# Designing a minibinder for the MAM domain of meprin A subunit beta

A loop tyrosine is the landmark of this site on the MAM domain of human meprin A subunit beta. Around it lie lysines and arginines, offering positive charge beside an aromatic ring. All structures and binding effects described here were predicted by computation, and none was measured.

Target sequence: SFMDSCSFELENVCGMIQSSGDNADWQRVSQVPRGPESDHSNMGQCQGSGFFMHFDSSSVNVGATAVLESRTLYPKRGFQCLQFYLYNSGSESDQLNIYIREYSADNVDGNLTLVEEIKEIPTGSWQLYHVTLKVTKKFRVVFEGRKGSGASLGGLSIDDINLSETRCPH

Starting binder, 83 residues: GVDIDELIEEAREVLEASEDKEPFLELIDEQGKEIYRNGTDEEYERYVNLLYKRLGYGYFKSESEYKRFERIADSLMDEVWNR

Structure prediction before any mutation:
């Protein structure tokens, strides 16, 4: 039932790619201003150890986005649980959107569907999110950070992505 | 049957033997097609998953090299998925 996971400790970013034409990029980093002291996978390690992906919302215009897209995934059961950790060091108006890009013979570029919009994000710690998916066709998972209208001195960080064909916990 | 672990090890040795990734990419394409024709869907899926887990993560230094690997792996999976 395990499909994929990523702790971002390798430079190839687990085969995830930035979408061409996005306004900004997710950056693979080990620390950021006002961010976590470590990534989630290395909590308790020395400062600056471990890597996570970060969208810097302090340096971009309102409405700017950064898009990180997974490799192609091939479902068997038609239901999945996407799990990841999110740390907001920016504004509460910044948001993380989760999309699914599904492929069919009629649309070789895939069809994007918004699945989850995370707007109210706790501050000061990594927060665990579960997103239920019900995908039956080959697909990619898309993480979009979006700069909100509030002032930001940091941004959105994600780490420890896991995808499995199981039910999400409550 | 086909010994997937031995095929993955063969591919790993080719990948590590040269800075040029082309022989590796050609080998995994050939291995995958052979498994597609002579193996089970389960063996084929296990092969592709091990390519990603054992030979995709950590072996490529650039996005373009990884995209070439991904295209080959996806092409192999598409054949199983579409039958």
């Amino acid at each position: 039932s395990f499909m994929d996971s990523c702790s971002f400790e390798l430079e190839n970013v687990c085969g995830m790619i930035q979408s061409s034409g996005d306004n900004a990029d997710w950056q693979r980093v080990s620390q950021v201003p006002r961010g976590p002291e470590s990534d989630h996978s290395n909590m308790g390690q020395c400062q600056g150890s471990g890597f996570f992906m970060h969208f810097d919302s302090s340096s971009v215009n309102v409405g700017a986005t950064a898009v990180l897209e997974s490799r192609t995934l091939y479902p068997k059961r038609g239901f999945q649980c996407l799990q990841f950790y999110l740390y907001n060091s920016g504004s509460e108006s910044d948001q993380l959107n989760i999309y699914i890009r599904e492929y069919s013979a009629d649309n070789v570029d895939g069809n994007l569907t918004l699945v989850e919009e995370i707007k109210e994000i706790p501050t000061g710690s990594w927060q665990l999110y579960h997103v239920t998916l019900k995908v039956t066709k080959k697909f990619r998972v898309v993480f979009e950070g979006r700069k909100g209208s509030g002032a930001s001195l940091g941004g959105l960080s994600i780490d420890d992505i896991n995808l499995s064909e199981t039910r999400c916990p409550h | 049957g086909v010994d997937i672990d031995e095929l993955i090890e063969e591919a790993r040795e080719v990948l590590e033997a040269s800075e040029d990734k082309e022989p590796f990419l050609e080998l995994i394409d050939e291995q995958g097609k052979e498994i597609y024709r002579n193996g089970t869907d389960e063996e084929y899926e296990r092969y592709v998953n091990l390519l990603y887990k054992r030979l995709g993560y950590g072996y490529f230094k650039s996005e373009s090299e990884y995209k070439r690997f991904e295209r080959i792996a996806d092409s192999l999976m598409d054949e199983v998925w579409n039958r």

That tyrosine, target Y74, met binder helix 4: M77 and W81 rested against it, and D78 hydrogen-bonded to it. Binder E45, E70 and D78 formed salt bridges with target K76, R140 and K138, respectively. Each step edited the best design so far, called the parent sequence, and was compared with it.

## 1. Y44R and D74N

Binder Y44, in helix 3, had no lasting target contact. Binder D74, in helix 4, made a hydrogen bond to target T72 and a backbone hydrogen bond to target Y74.

The pair came out ahead in the prediction and entered the parent sequence. Binder N74 kept both bonds, R44 found no partner, and Y52 gained a backbone hydrogen bond to target N12. That bond may have helped, but neither edit could be credited alone.

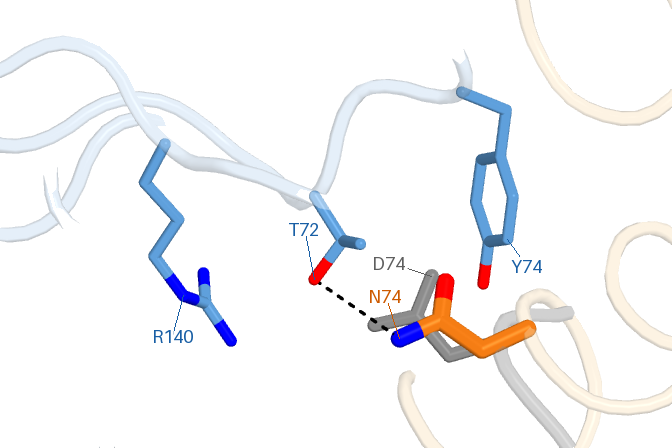
Binder edit D74N, with the old side chain gray, the new one orange, and target T72, Y74 and R140 blue. Throughout, dashed lines are the polar contacts of just the one model drawn; the text counts only contacts that most of the models share.

## 2. K53R, N74D and M77Q

Binder K53, in helix 3, hydrogen-bonded to target S5 and N12. Binder N74 bonded to target T72 and Y74, and M77 lay against that tyrosine.

Computed binding went down, and the edits were dropped. Binder R53 lost the bond to target S5, D74 lost the bond to target Y74, and Q77 kept its packing. Binder K67 also approached the similarly charged target R140. Lost bonds and repulsion could both have contributed.

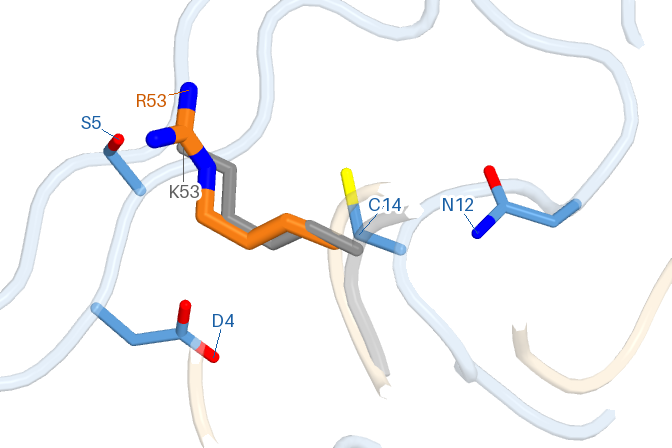
Binder edit K53R with target D4, S5, N12 and C14.

## 3. E45Y, R54M and D78Y

In binder helix 3, E45 paired with target K76, while R54 grazed target L10 and N12. Binder D78 engaged target Y74 and K138.

The variant ranked far lower, so the parent sequence stood. No reliable binding arrangement emerged. Replacing two lysine-paired acids with bulky neutral rings was a plausible cause.

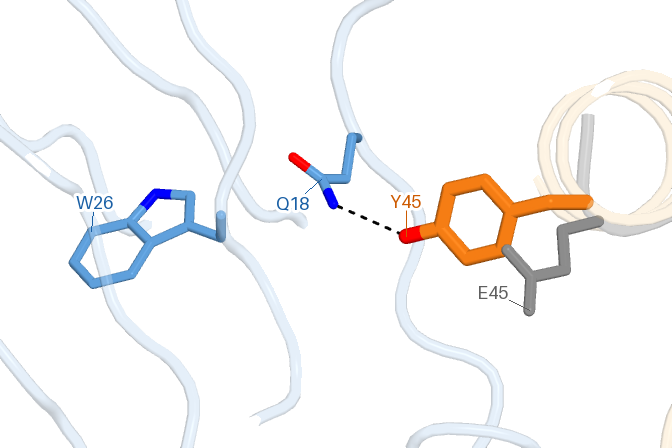
Binder edit E45Y with target Q18 and W26, the old binder overlaid on the new pose.

## 4. L55Q and G56T

Binder L55, in helix 3, and G56, in the following loop, only brushed target N12.

Predicted binding was about the same, and neither edit was kept. Binder Q55 made a backbone hydrogen bond to target N12, and T56 leaned against that residue. The binder shifted, bringing its Y57 onto target E11 and N12 but breaking the bonds from its N49 to target R71 and from its Y52 and K53 to target N12. Gains and losses apparently cancelled.

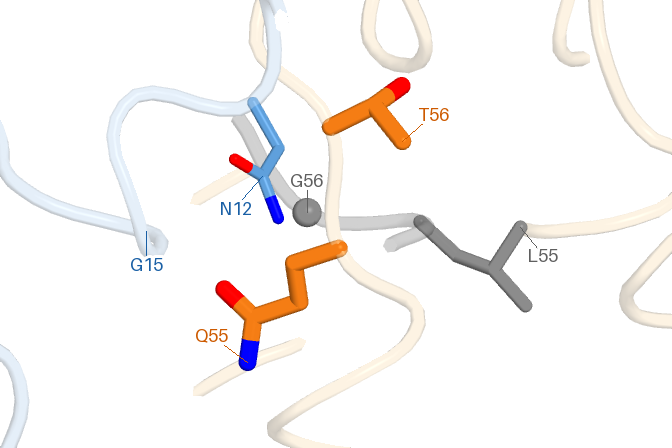
Binder edits L55Q and G56T with target N12 and G15.

## 5. Y52E, L55Y and M77F

Binder Y52 lay against target R71 and bonded to target N12, which L55 skimmed. Binder M77 contacted target Y74.

The calculation strongly disfavored this combination, and it was discarded. The binder could not be placed with confidence, so contacts offered no explanation. Losing a ring at 52, or adding rigid rings at 55 and 77, may have spoiled the fit.

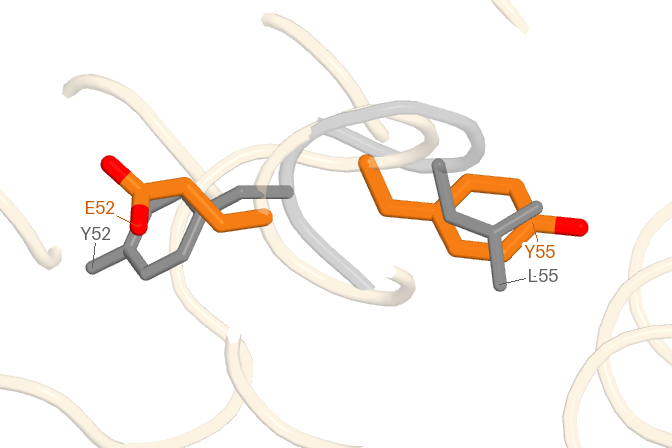
Close-up of binder edits Y52E and L55Y.

## 6. G58N and M77I

Binder G58, in the loop, made glancing contact with target E11 and N12, while M77 sat against target Y74.

This pair fell far behind in the prediction and was set aside. Its placement on the target was uncertain. Isoleucine branches near the backbone and may not reproduce methionine's flexible reach, although replacing glycine could also have strained the loop.

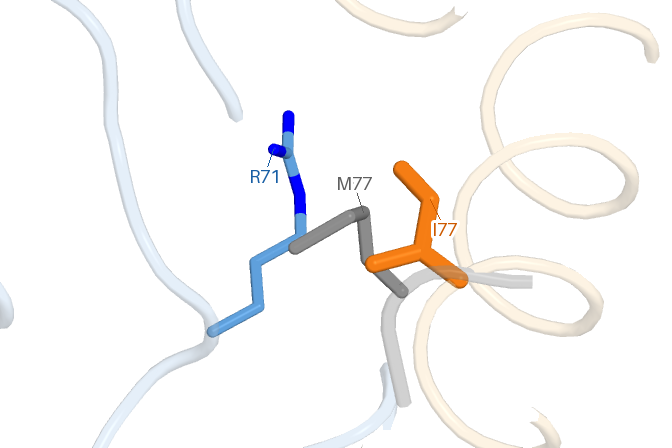
Binder edit M77I with target R71, the old binder overlaid on the new pose.

## 7. G58H

Here binder G58, at the fringe of target E11 and N12, changed alone.

The design ranked lower, and glycine stayed. Binder H58 settled against target L10, and in a shifted pose the loop gained hydrogen bonds to target D4 and N12. Binder N49 lost its bond to target R71, as did Y52 and K53 to target N12. The new loop contacts seemingly failed to repay those losses.

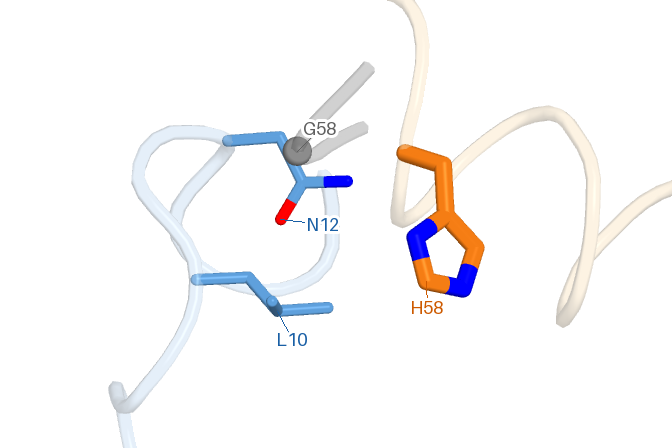
Binder edit G58H with target L10 and N12, the old binder overlaid on the new pose.

## 8. Y66F

Binder Y66, in helix 4, hydrogen-bonded to the backbone of target G15 and rested on target I17.

Computed binding went down, leaving the parent sequence unchanged. Lacking a hydroxyl, F66 simply packed against target G15. The binder moved, gaining contacts with target F2 and D4 but losing the same three helix 3 bonds as in step 7. The ring may have encouraged a less favorable seating.

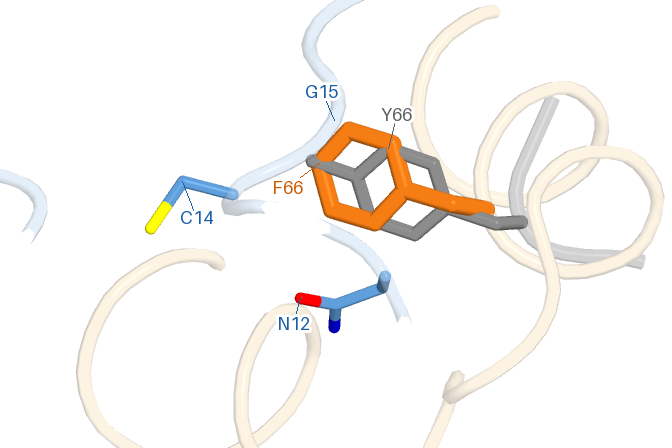
Binder edit Y66F with target N12, C14 and G15, the old binder overlaid on the new pose.

## 9. Y66N

The same binder tyrosine, with its contacts to target G15 and I17, became a small amide.

The prediction hardly changed, and the edit was not retained. Binder N66 had no stable target contact, and N74 lost its bond to target T72. Tyrosine's own contacts therefore looked dispensable, suggesting that the penalty in step 8 owed more to repositioning than to the missing bond with target G15.

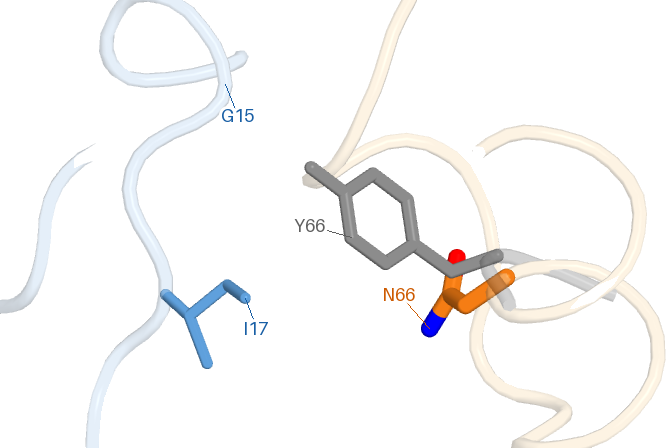
Binder edit Y66N with target G15 and I17.

## 10. Y52N, G56Q and G58N

Binder Y52 engaged target R71 and N12. Both loop glycines lightly touched target N12, and G58 also grazed target E11.

The calculation disfavored the trio, which was dropped. Binder N52 still met target R71, Q56 bonded to target D4, S5 and N12, and N58 also bonded to N12. However, the pose shifted, costing binder N49 its bond to target R71, K53 its bond to target N12, and Y66 its packing on target I17. Extra loop bonds again appeared insufficient compensation.

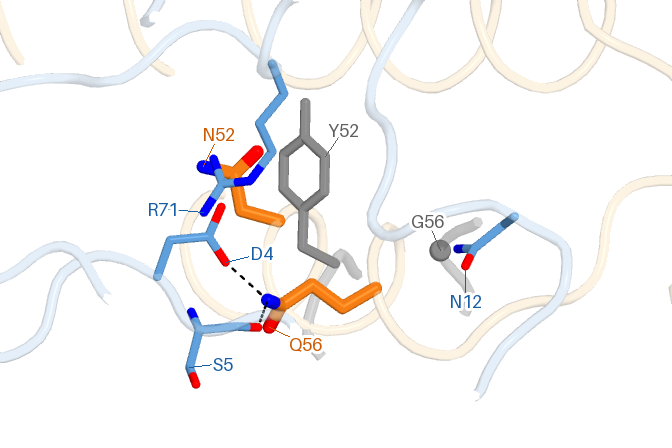
Binder edits Y52N and G56Q with target D4, S5, N12 and R71, the old binder overlaid on the new pose.

## 11. G58Q

Glutamine replaced binder G58, which skirted target E11 and N12.

The variant ranked about level with the parent sequence and was not adopted. Like histidine, Q58 reached target L10, with a similar exchange of helix bonds for loop bonds. This time the bond from binder N49 to target R71 survived. That might explain the difference, although step 4 lost it without a net penalty.

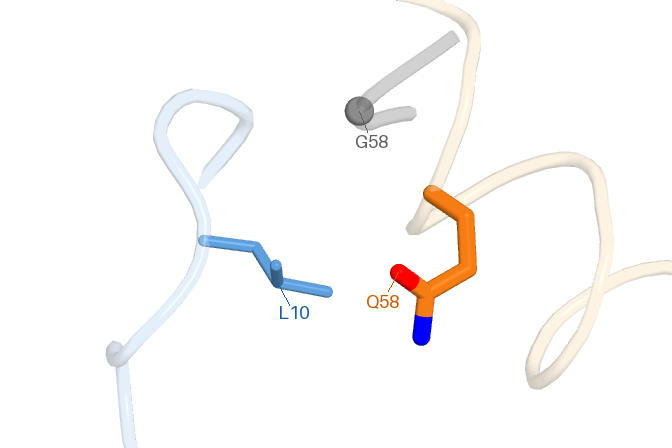
Binder edit G58Q with target L10, the old binder overlaid on the new pose.

## 12. E70S, D78W and W81Y

Along binder helix 4, E70 paired with target R140, and D78 engaged target Y74 and K138. Binder W81 lay against target Y74, K137 and K138 and hydrogen-bonded to the backbone of target P75.

Computed binding dropped steeply, and the edits were rejected. No dependable pose remained. Removing two salt bridges while reshaping the surface against target Y74 probably disrupted the main contact patch, though individual effects could not be separated.

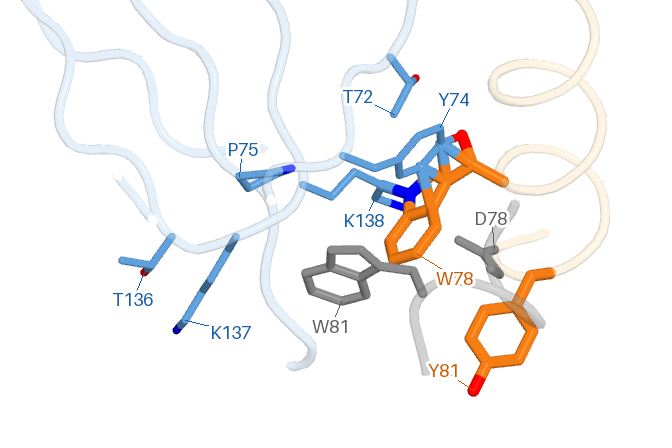
Binder edits D78W and W81Y with target Y74, P75, K137 and K138.

## 13. A17S, Q31M and E34R

Binder A17 lay in helix 1, and Q31 and E34 in helix 2. None contacted the target consistently.

The calculation favored this set, and it became the parent sequence. The new residues also lacked stable target contacts, so the interface did not explain the gain. An effect on the binder's own fold was one possibility.

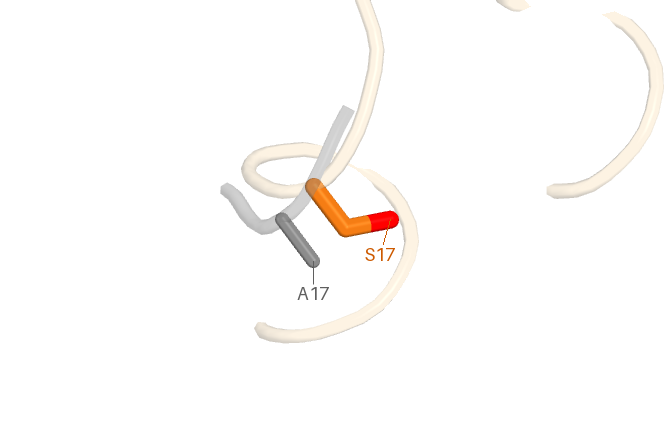
Close-up of binder edit A17S.

## 14. N49D

In the current parent sequence, binder N49 in helix 3 only brushed target F2, M3, D4 and R71.

Computed binding went up, and the edit was kept. Binder D49 packed against target R71 and formed a salt bridge with it, while K53 gained contact with target C14. The new charge pair likely outweighed two close approaches of like charges: binder D49 to target D4, and binder K53 to target R71.

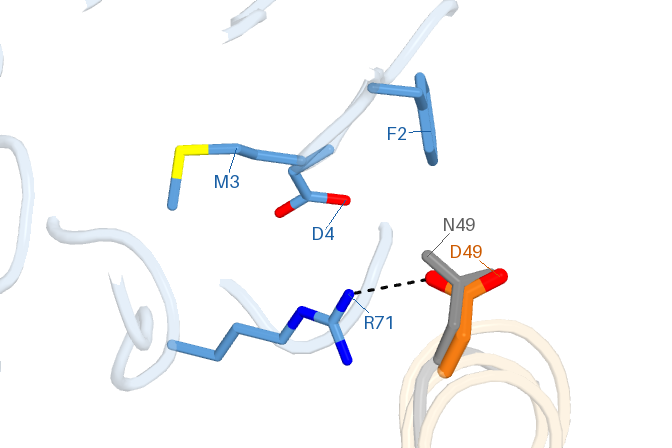
Binder edit N49D with target F2, M3, D4 and R71.

## What this target wants from a binder

The best design came from step 14 and ranked far higher than the start in the prediction. It carried A17S, Q31M, E34R, Y44R, N49D and D74N.

Final sequence: GVDIDELIEEAREVLESSEDKEPFLELIDEMGKRIYRNGTDEERERYVDLLYKRLGYGYFKSESEYKRFERIANSLMDEVWNR

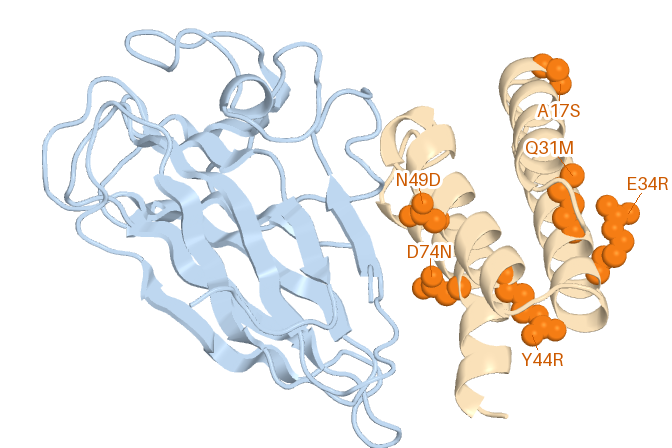
The final complex, with the target pale blue, the binder pale orange, and side chains that differ from the start as orange spheres.

The predictions favored acids at binder positions 45, 49, 70 and 78, facing target K76, R71, R140 and K138, respectively. Only the acid at 49 was tested alone. Nearby, the favored design kept an aromatic Y52 against target R71 and a positive K53 paired with target D4, both with backbone hydrogen bonds to target N12.

Around target Y74, the predictions favored keeping the binder's flexible M77, hydrogen-bonding D78 and broad W81 ring. Every steep computed loss involved one of these, always alongside other edits. Binder position 66 tolerated asparagine in place of tyrosine, and position 58 tolerated glutamine in place of glycine.

The calculations argued against phenylalanine at 66, histidine at 58, and combinations that traded paired acids for aromatic rings. Larger loop side chains added contacts, but in shifted poses that gave up others, and they never improved predicted binding.